Q: What is the target?

A: A protein from Chloroflexota, predicted to be a nucleotidyltransferase; the sequence may cover just one domain. All structures and binding effects here come from models, and experiments might show something different.

Q: The target sequence is: MPTARELGPEGWKPYLEAARRRPRPTVAIDLEERARLLDRAREAARALKAQFGARRVWLFGSLAHAAWFDPDSDVDLAVEGLPPQDFWKAWSAVEDIIRERPVDLIDWDMASDSLRQAIEEFGIEL

The starting design, a 79-residue minibinder, is: SFTKEQYNFMREVFRRLLKRMREETGIPNFGFRDLSKYPPSRDEIFEEAIDEVLEELPNIDPEFVEFVREMYEEILASQ

Predicted starting complex, target first:
């Protein structure tokens, strides 16, 4: 499935076309699941800030936009202010909170300029 | 401190390891905490992930690759 990096600013159009073709009950189930995963992501962001001293956390990728969400999407988080030596511990802690899906954690300062720009434009700061 | 290339190497190795472990075990929430519990192929998969990412990032110094191996052992020992 494409990430925000792969989609770019104009990559959302194919998802809108696919969403038009989907039955309404499937869309409603996806929205409930998305809402639940968003709550988990907010909980994870609070833990990253409280336990690891993170300054800012973003949700990005397909979960950040309802038209991009699908049942197999990873949860994509970006974190600022995480010491690199704590990276795997923080990732593991987020996995304990977001147990429904695989989690992809990235360091904000290590991301490419294009990825940071996409997150600022299409992501959700948590 | 890590360079961006070193960070990307480390992160991509672990991302591939966890993804392959989910596929191999069928456990959709397989994470770092599970590595020590499901051993039969984790070490092979970890080394394969290193090899794959080195093909994409061939200039990573061998000392940093060894540092990532040490981090992997720390993860296993923390269980």
């Amino acid at each position: 499935m494409p990430t925000a990096r792969e989609l770019g600013p104009e990559g959302w159009k194919p998802y809108l076309e696919a969403a038009r073709r989907r039955p309404r009950p499937t869309v409603a189930i996806d929205l409930e699941e998305r809402a639940r995963l968003l709550d988990r992501a907010r909980e994870a962001a609070r833990a990253l800030k409280a336990q690891f001293g993170a300054r800012r956390v973003w949700l990005f990728g397909s979960l950040a936009h309802a038209a991009w969400f699908d049942p197999d999407s990873d949860v994509d988080l970006a974190v600022e202010g995480l010491p690199p030596q704590d990276f795997w511990k923080a990732w593991s802690a987020v996995e304990d909170i977001i147990r429904e899906r695989p989690v992809d954690l990235i360091d904000w300062d290590m991301a490419s300029d294009s990825l940071r720009q996409a997150i600022e434009e299409f992501g959700i700061e948590l | 401190s890590f360079t961006k290339e070193q960070y990307n190497f480390m992160r991509e190795v672990f991302r591939r390891l966890l993804k392959r472990m989910r596929e191999e075990t069928g456990i959709p929430n397989f994470g770092f905490r599970d590595l020590s519990k499901y051993p039969p192929s984790r070490d092979e998969i970890f080394e394969e992930a290193i090899d794959e990412v080195l093909e994409e990032l061939p200039n990573i110094d061998p000392e940093f690759v060894e540092f990532v191996r040490e981090m992997y052992e720390e993860i296993l020992a923390s269980q």

Where do they meet?

A: Along a target helix bearing F87, W88, W91 and E95, the strand from D104 to D107, and the loop between them. Each trial makes swaps in the best binder so far, the incumbent, and is compared with it.

Q: Trial 1 makes F14A, in the binder's first helix. What happens?

A: The swap is predicted to be helpful and enters the incumbent. Phenylalanine rested on target W91, whereas alanine touches both W88 and W91, and binder M10 now reaches W88 too. The smaller side chain probably lets the helix settle against these bulky tryptophans.

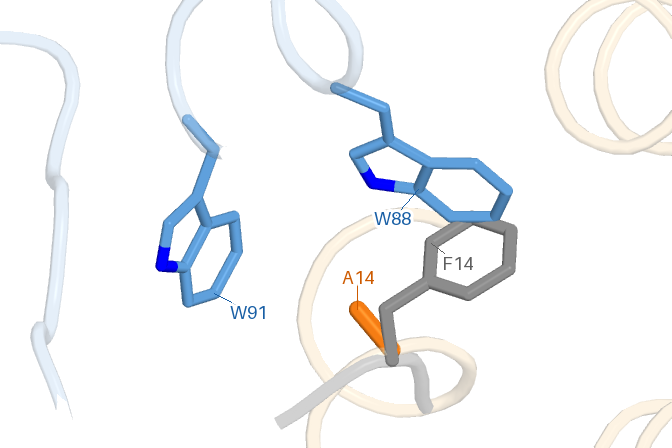
F14A beside target W88 and W91, with the old side chain gray, the new one orange and target residues blue. The close-ups each come from a single predicted structure, whose polar contacts are dashed; the discussion ignores those that don't recur across predictions.

Q: What about trial 2, with L18Y, N29E, F32K and I75W?

A: This is a poorer predicted binder. The pose shifts, and although Y18 and W75 hydrogen-bond to target S92, loop residue 29 loses target R99 and R101. In helix 2, lysine keeps none of F32's packing against target W88, W91 and S92. That may matter, but no swap is isolated.

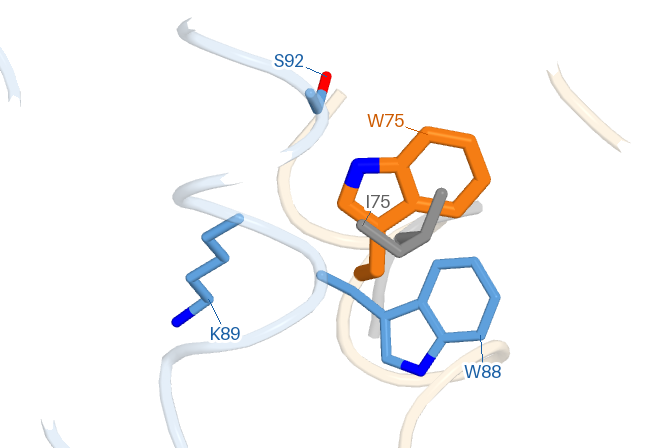
I75W with target W88, K89 and S92.

Q: Trial 3 pairs L18A with E74V.

A: The pair is predicted to be harmless, without gain, so the incumbent stays. L18 in helix 1 only grazed target E95. Valine in helix 4 gives up E74's salt bridge to target K89, which therefore seems dispensable here.

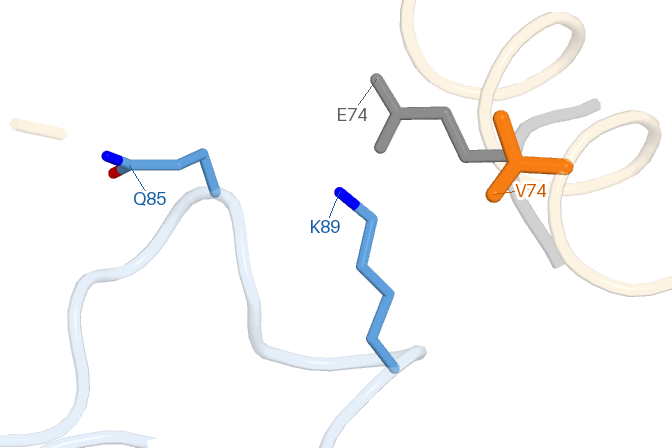
E74V near target Q85 and K89.

Q: How do F2I and A14F fare in trial 4?

A: They give a far poorer predicted binder. Near the binder's N-terminus, isoleucine packs on target P84 as phenylalanine did. The restored F14, however, loses target W88 and only brushes W91, and binder F32 and F46 also leave W88. Crowding is a plausible cause.

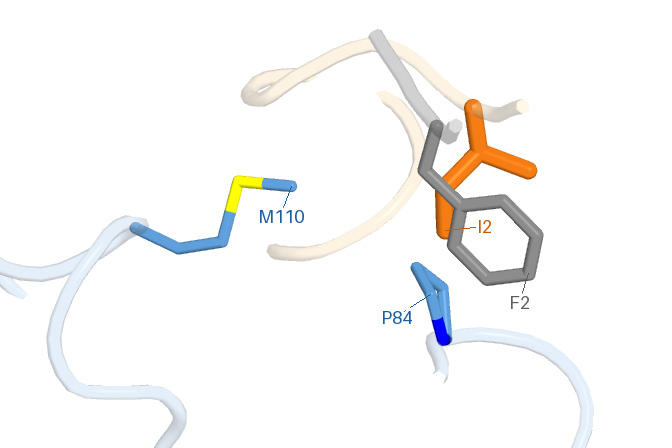
F2I near target P84 and M110.

Q: Trial 5 brings F2W, R11P, N29D and F32L.

A: The set is predicted to be very harmful. W2 keeps target P84, but D29 trades R99 and R101 for P102, and L32 loses W88. Proline removes R11's salt bridge to target D104 and its hydrogen bond to the L105 backbone, and may distort helix 1. Any of these could contribute.

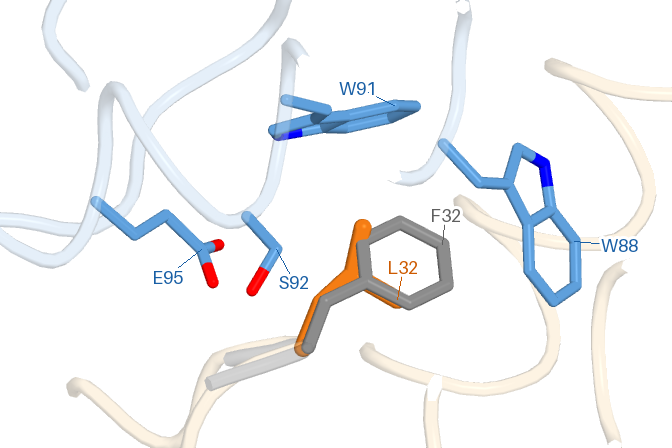
F32L with target W88, W91, S92 and E95.

Q: And R22M with F67H, in trial 6?

A: These are predicted to be harmless, and neither is kept. Position 22 in helix 1 lets go of target P102, and position 67 in helix 4 nearly loses Q85. Both contacts appear peripheral.

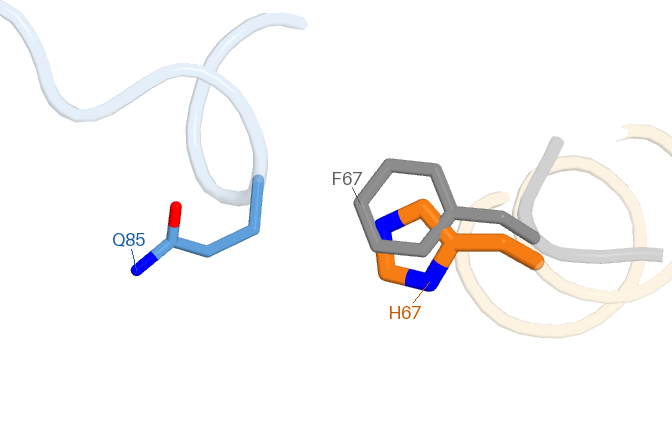
F67H beside target Q85.

Q: Trial 7 makes G31N, just before helix 2.

A: That swap is predicted to be harmful. Asparagine packs on target E95, which glycine hardly reached, but binder F32 loses its backbone hydrogen bond to E95, and N29 leaves target R101. Despite new salt bridges nearby, asparagine seems to unsettle this loop.

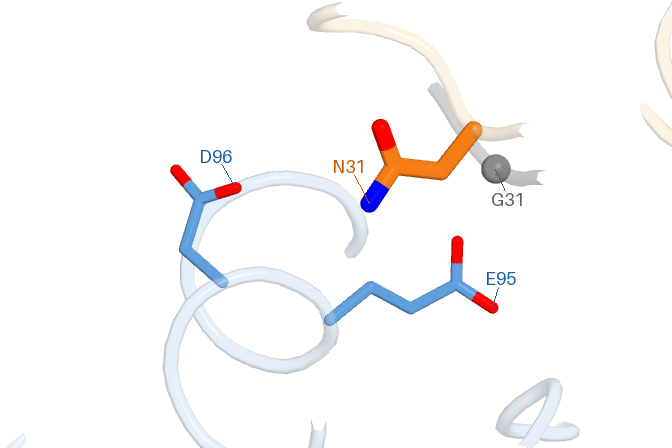
G31N near target E95 and D96.

Q: What comes of R11H and F67W in trial 8?

A: A better predicted binder, which becomes the incumbent. Histidine replaces the salt bridge to target D104 with a hydrogen bond, keeps the bond to the L105 backbone, and packs on W91 and I106. Its ring may suit this partly polar, partly greasy spot. W67 packs on target Q85 as before, and its share of the gain is unknown.

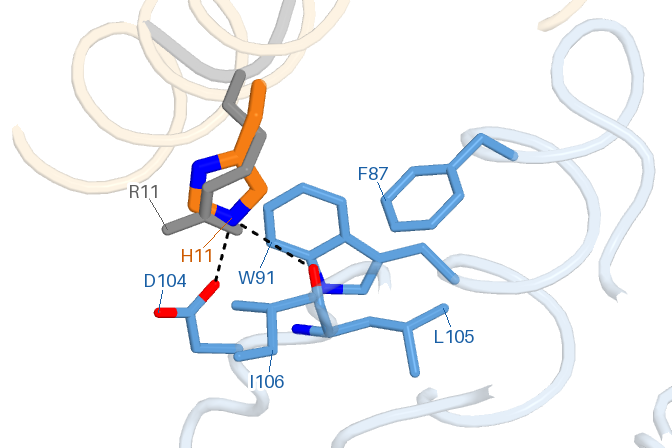
R11H among target F87, W91, D104, L105 and I106.

Q: Trial 9 combines H11R, V13T, A14F and D61S.

A: Together they are predicted to be harmful. Arginine regains the salt bridge to target D104 but loses W91. F14 and T13 both miss target W88, as do binder M10 and V68, while loop position 61 stays out of contact. Weaker packing on the tryptophans is the likely cost.

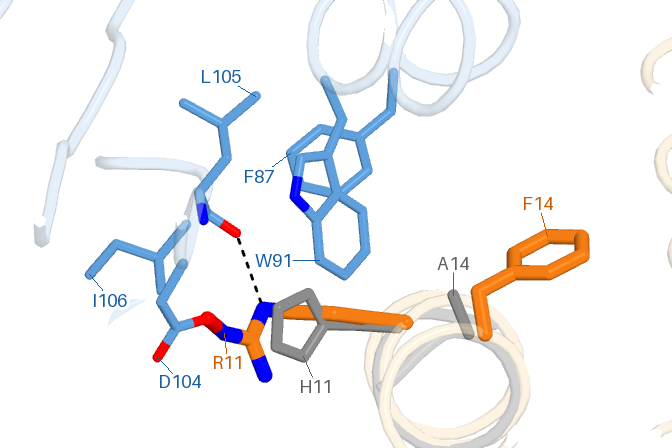
H11R and A14F, with the old binder laid onto the new pose, near target F87, W91, D104, L105 and I106.

Q: Trial 10 has Y7N, A14L, P28A and Y72K.

A: The result is a much poorer predicted binder. Y7 in helix 1 lay against target F87, D107 and M110 and hydrogen-bonded to the D107 backbone; asparagine retains only M110. L14 loses target W88. Positions 28 and 72 had only glancing contacts, so suspicion falls on the other two.

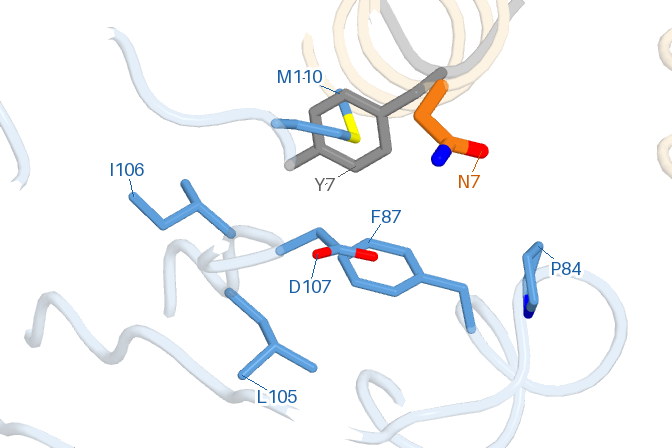
Y7N with target P84, F87, L105, I106, D107 and M110.

Q: What does K4R do in trial 11?

A: It is predicted to be harmless, and is not retained. At the start of helix 1, arginine adds hydrogen bonds to the backbone of target M110 and A111. It also approaches the like charge of target R116, which may cancel the benefit.

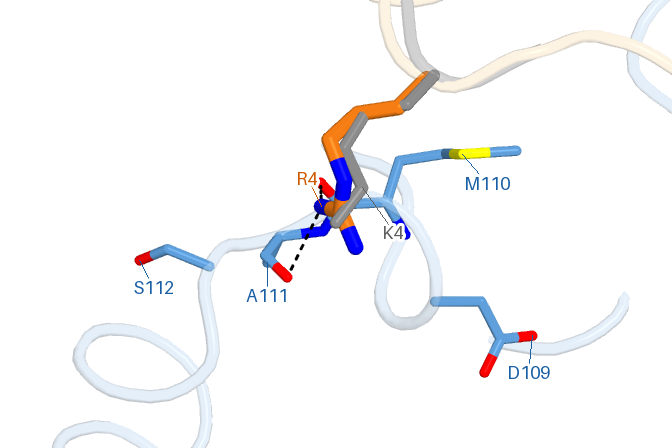
K4R beside target D109, M110, A111 and S112.

Q: Trial 12 makes K4V, N29P, R33Q and F46Y.

A: These are predicted to be severely harmful. No reliable pose emerges, so new contacts cannot explain why. In the incumbent, K4 touches target M110, N29 holds R99 and R101, R33 in helix 2 pairs with E95, and F46 in helix 3 skims W88.

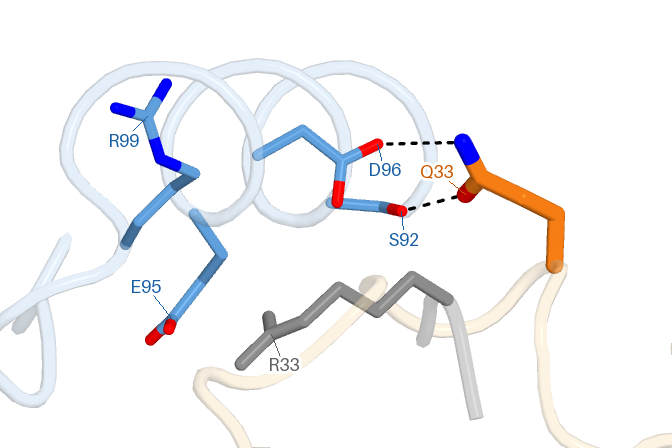
R33Q with target S92, E95, D96 and R99.

Q: How about F32Y and I75Y, in trial 13?

A: The design is a far poorer predicted binder. Both tyrosines preserve the old packing around target W88, and Y75 in helix 4 adds a hydrogen bond to S92. Binder M10 loses its backbone bond to target W88, and E74 its salt bridge to K89, but the contacts hardly explain so large a drop.

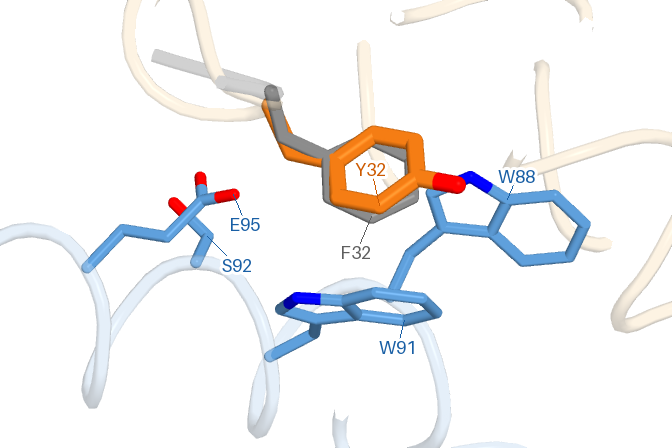
F32Y against target W88, W91, S92 and E95.

Q: Trial 14 makes E12G, in helix 1.

A: It is predicted to be harmless, leaving the incumbent in place. Neither residue has lasting contact with the target, which probably explains the tolerance.

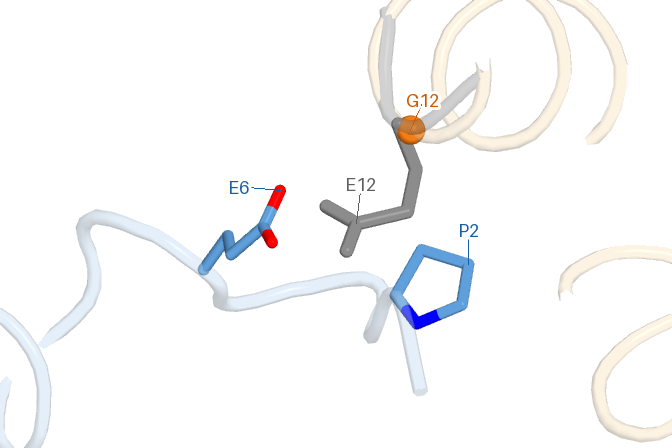
E12G, with the old binder laid onto the new pose and target P2 and E6 drawn.

Q: What of L18G, N29D, F32W and R33F in trial 15?

A: The combination is predicted to be strongly harmful. G18 leaves target W91, D29 loses the hydrogen bond to R99, and W32 loses S92. F33 touches S92 but cannot replace arginine's salt bridge to target E95. The blame cannot be divided.

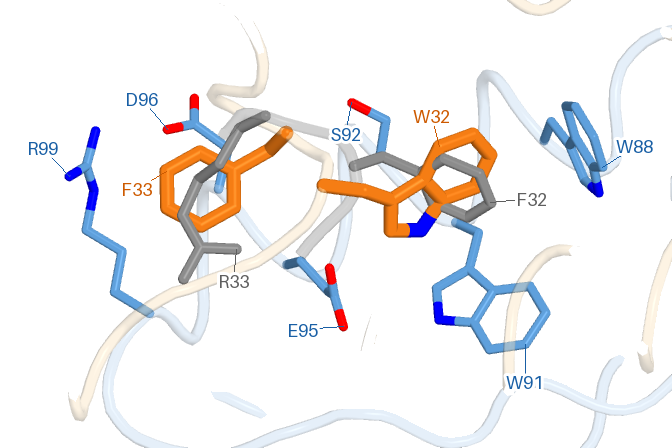
F32W and R33F near target W88, W91, S92, E95, D96 and R99.

Q: Trial 16 joins K4R and A14F.

A: This gives a poorer predicted binder. R4 behaves as it did alone, when it made little difference, which points to A14F. The ring reaches target W88 and W91 this time, but binder F32 and V68 lose W88, again suggesting crowding.

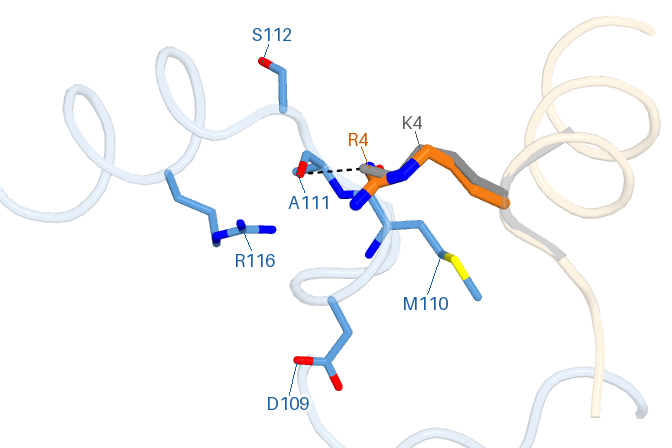
K4R with target D109, M110, A111, S112 and R116.

Q: Trial 17 makes F2I, E12G, R15A and G31A.

A: The set is predicted to be helpful, and all four enter the incumbent. I2 keeps target P84, which binder W67 now touches too. G12 makes no contact, and A15 in helix 1 grazes target W91 as arginine did. A31 packs on target E95 while binder F32 keeps its backbone bond there, so a methyl group may fit where asparagine did not. No single swap can be credited.

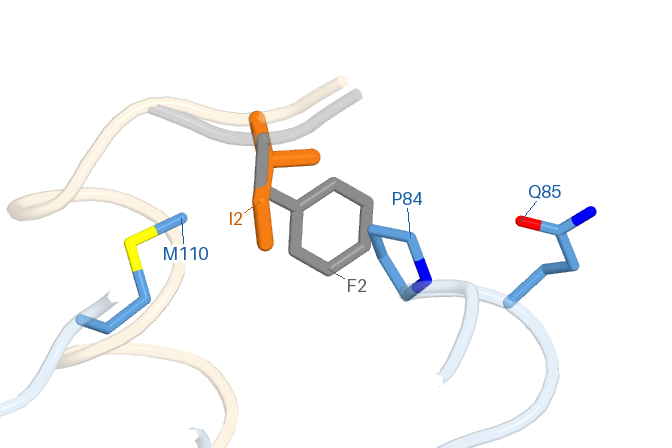
F2I beside target P84, Q85 and M110.

Q: And M10I, in trial 18?

A: It is predicted to be harmless, but is not adopted. Isoleucine in helix 1 keeps the packing on target F87 and W88 and the backbone bond to W88, so either hydrophobic side chain seems adequate.

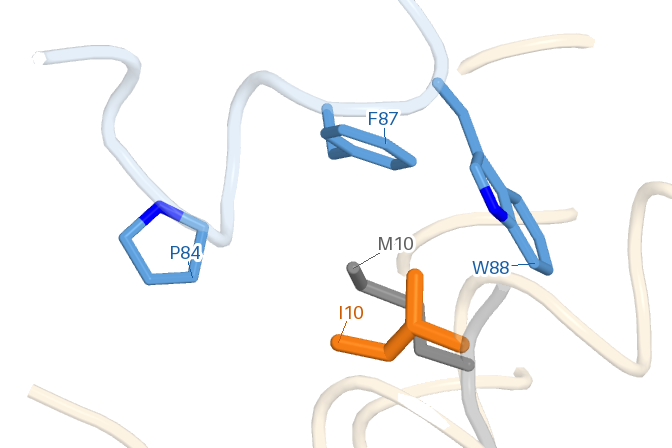
M10I against target P84, F87 and W88.

Q: Which design is best overall?

A: The one from trial 17, a far better predicted binder than the start, with a confidently modelled interface. It carries F2I, R11H, E12G, F14A, R15A, G31A and F67W.

Its sequence is: SITKEQYNFMHGVAARLLKRMREETGIPNFAFRDLSKYPPSRDEIFEEAIDEVLEELPNIDPEFVEWVREMYEEILASQ

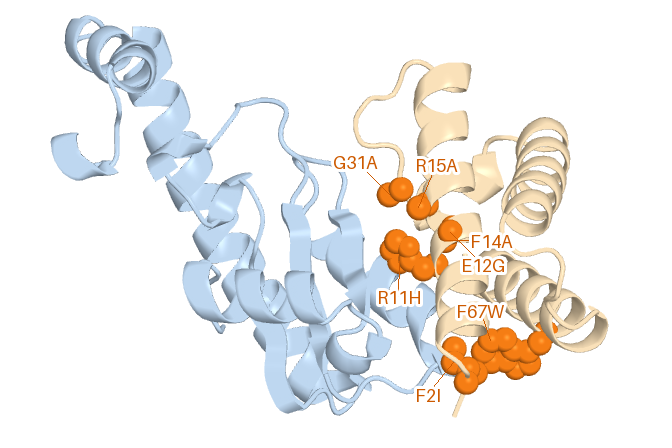
The final complex, with the target pale blue, the binder pale orange and side chains that differ from the start as orange spheres.

Q: What does this target want from a binder?

A: The predictions favor close hydrophobic packing around target W88 and W91. The clearest preference is for small alanine at binder position 14, with methionine or isoleucine at 10 and phenylalanine at 32. Along the target strand, they favor rings that both pack and hydrogen-bond, as binder Y7 and H11 do. Near target E95 and its following loop, the best design uses asparagine at 29, a small residue at 31 and arginine at 33.

They disfavor bulk at 14 and asparagine at 31. Replacing binder Y7, N29, F32, R33 or I75 looks risky, though these were only changed alongside other swaps. Extra hydrogen bonds at the edge of the site bring no reliable predicted gain, especially when packing on the tryptophans is lost.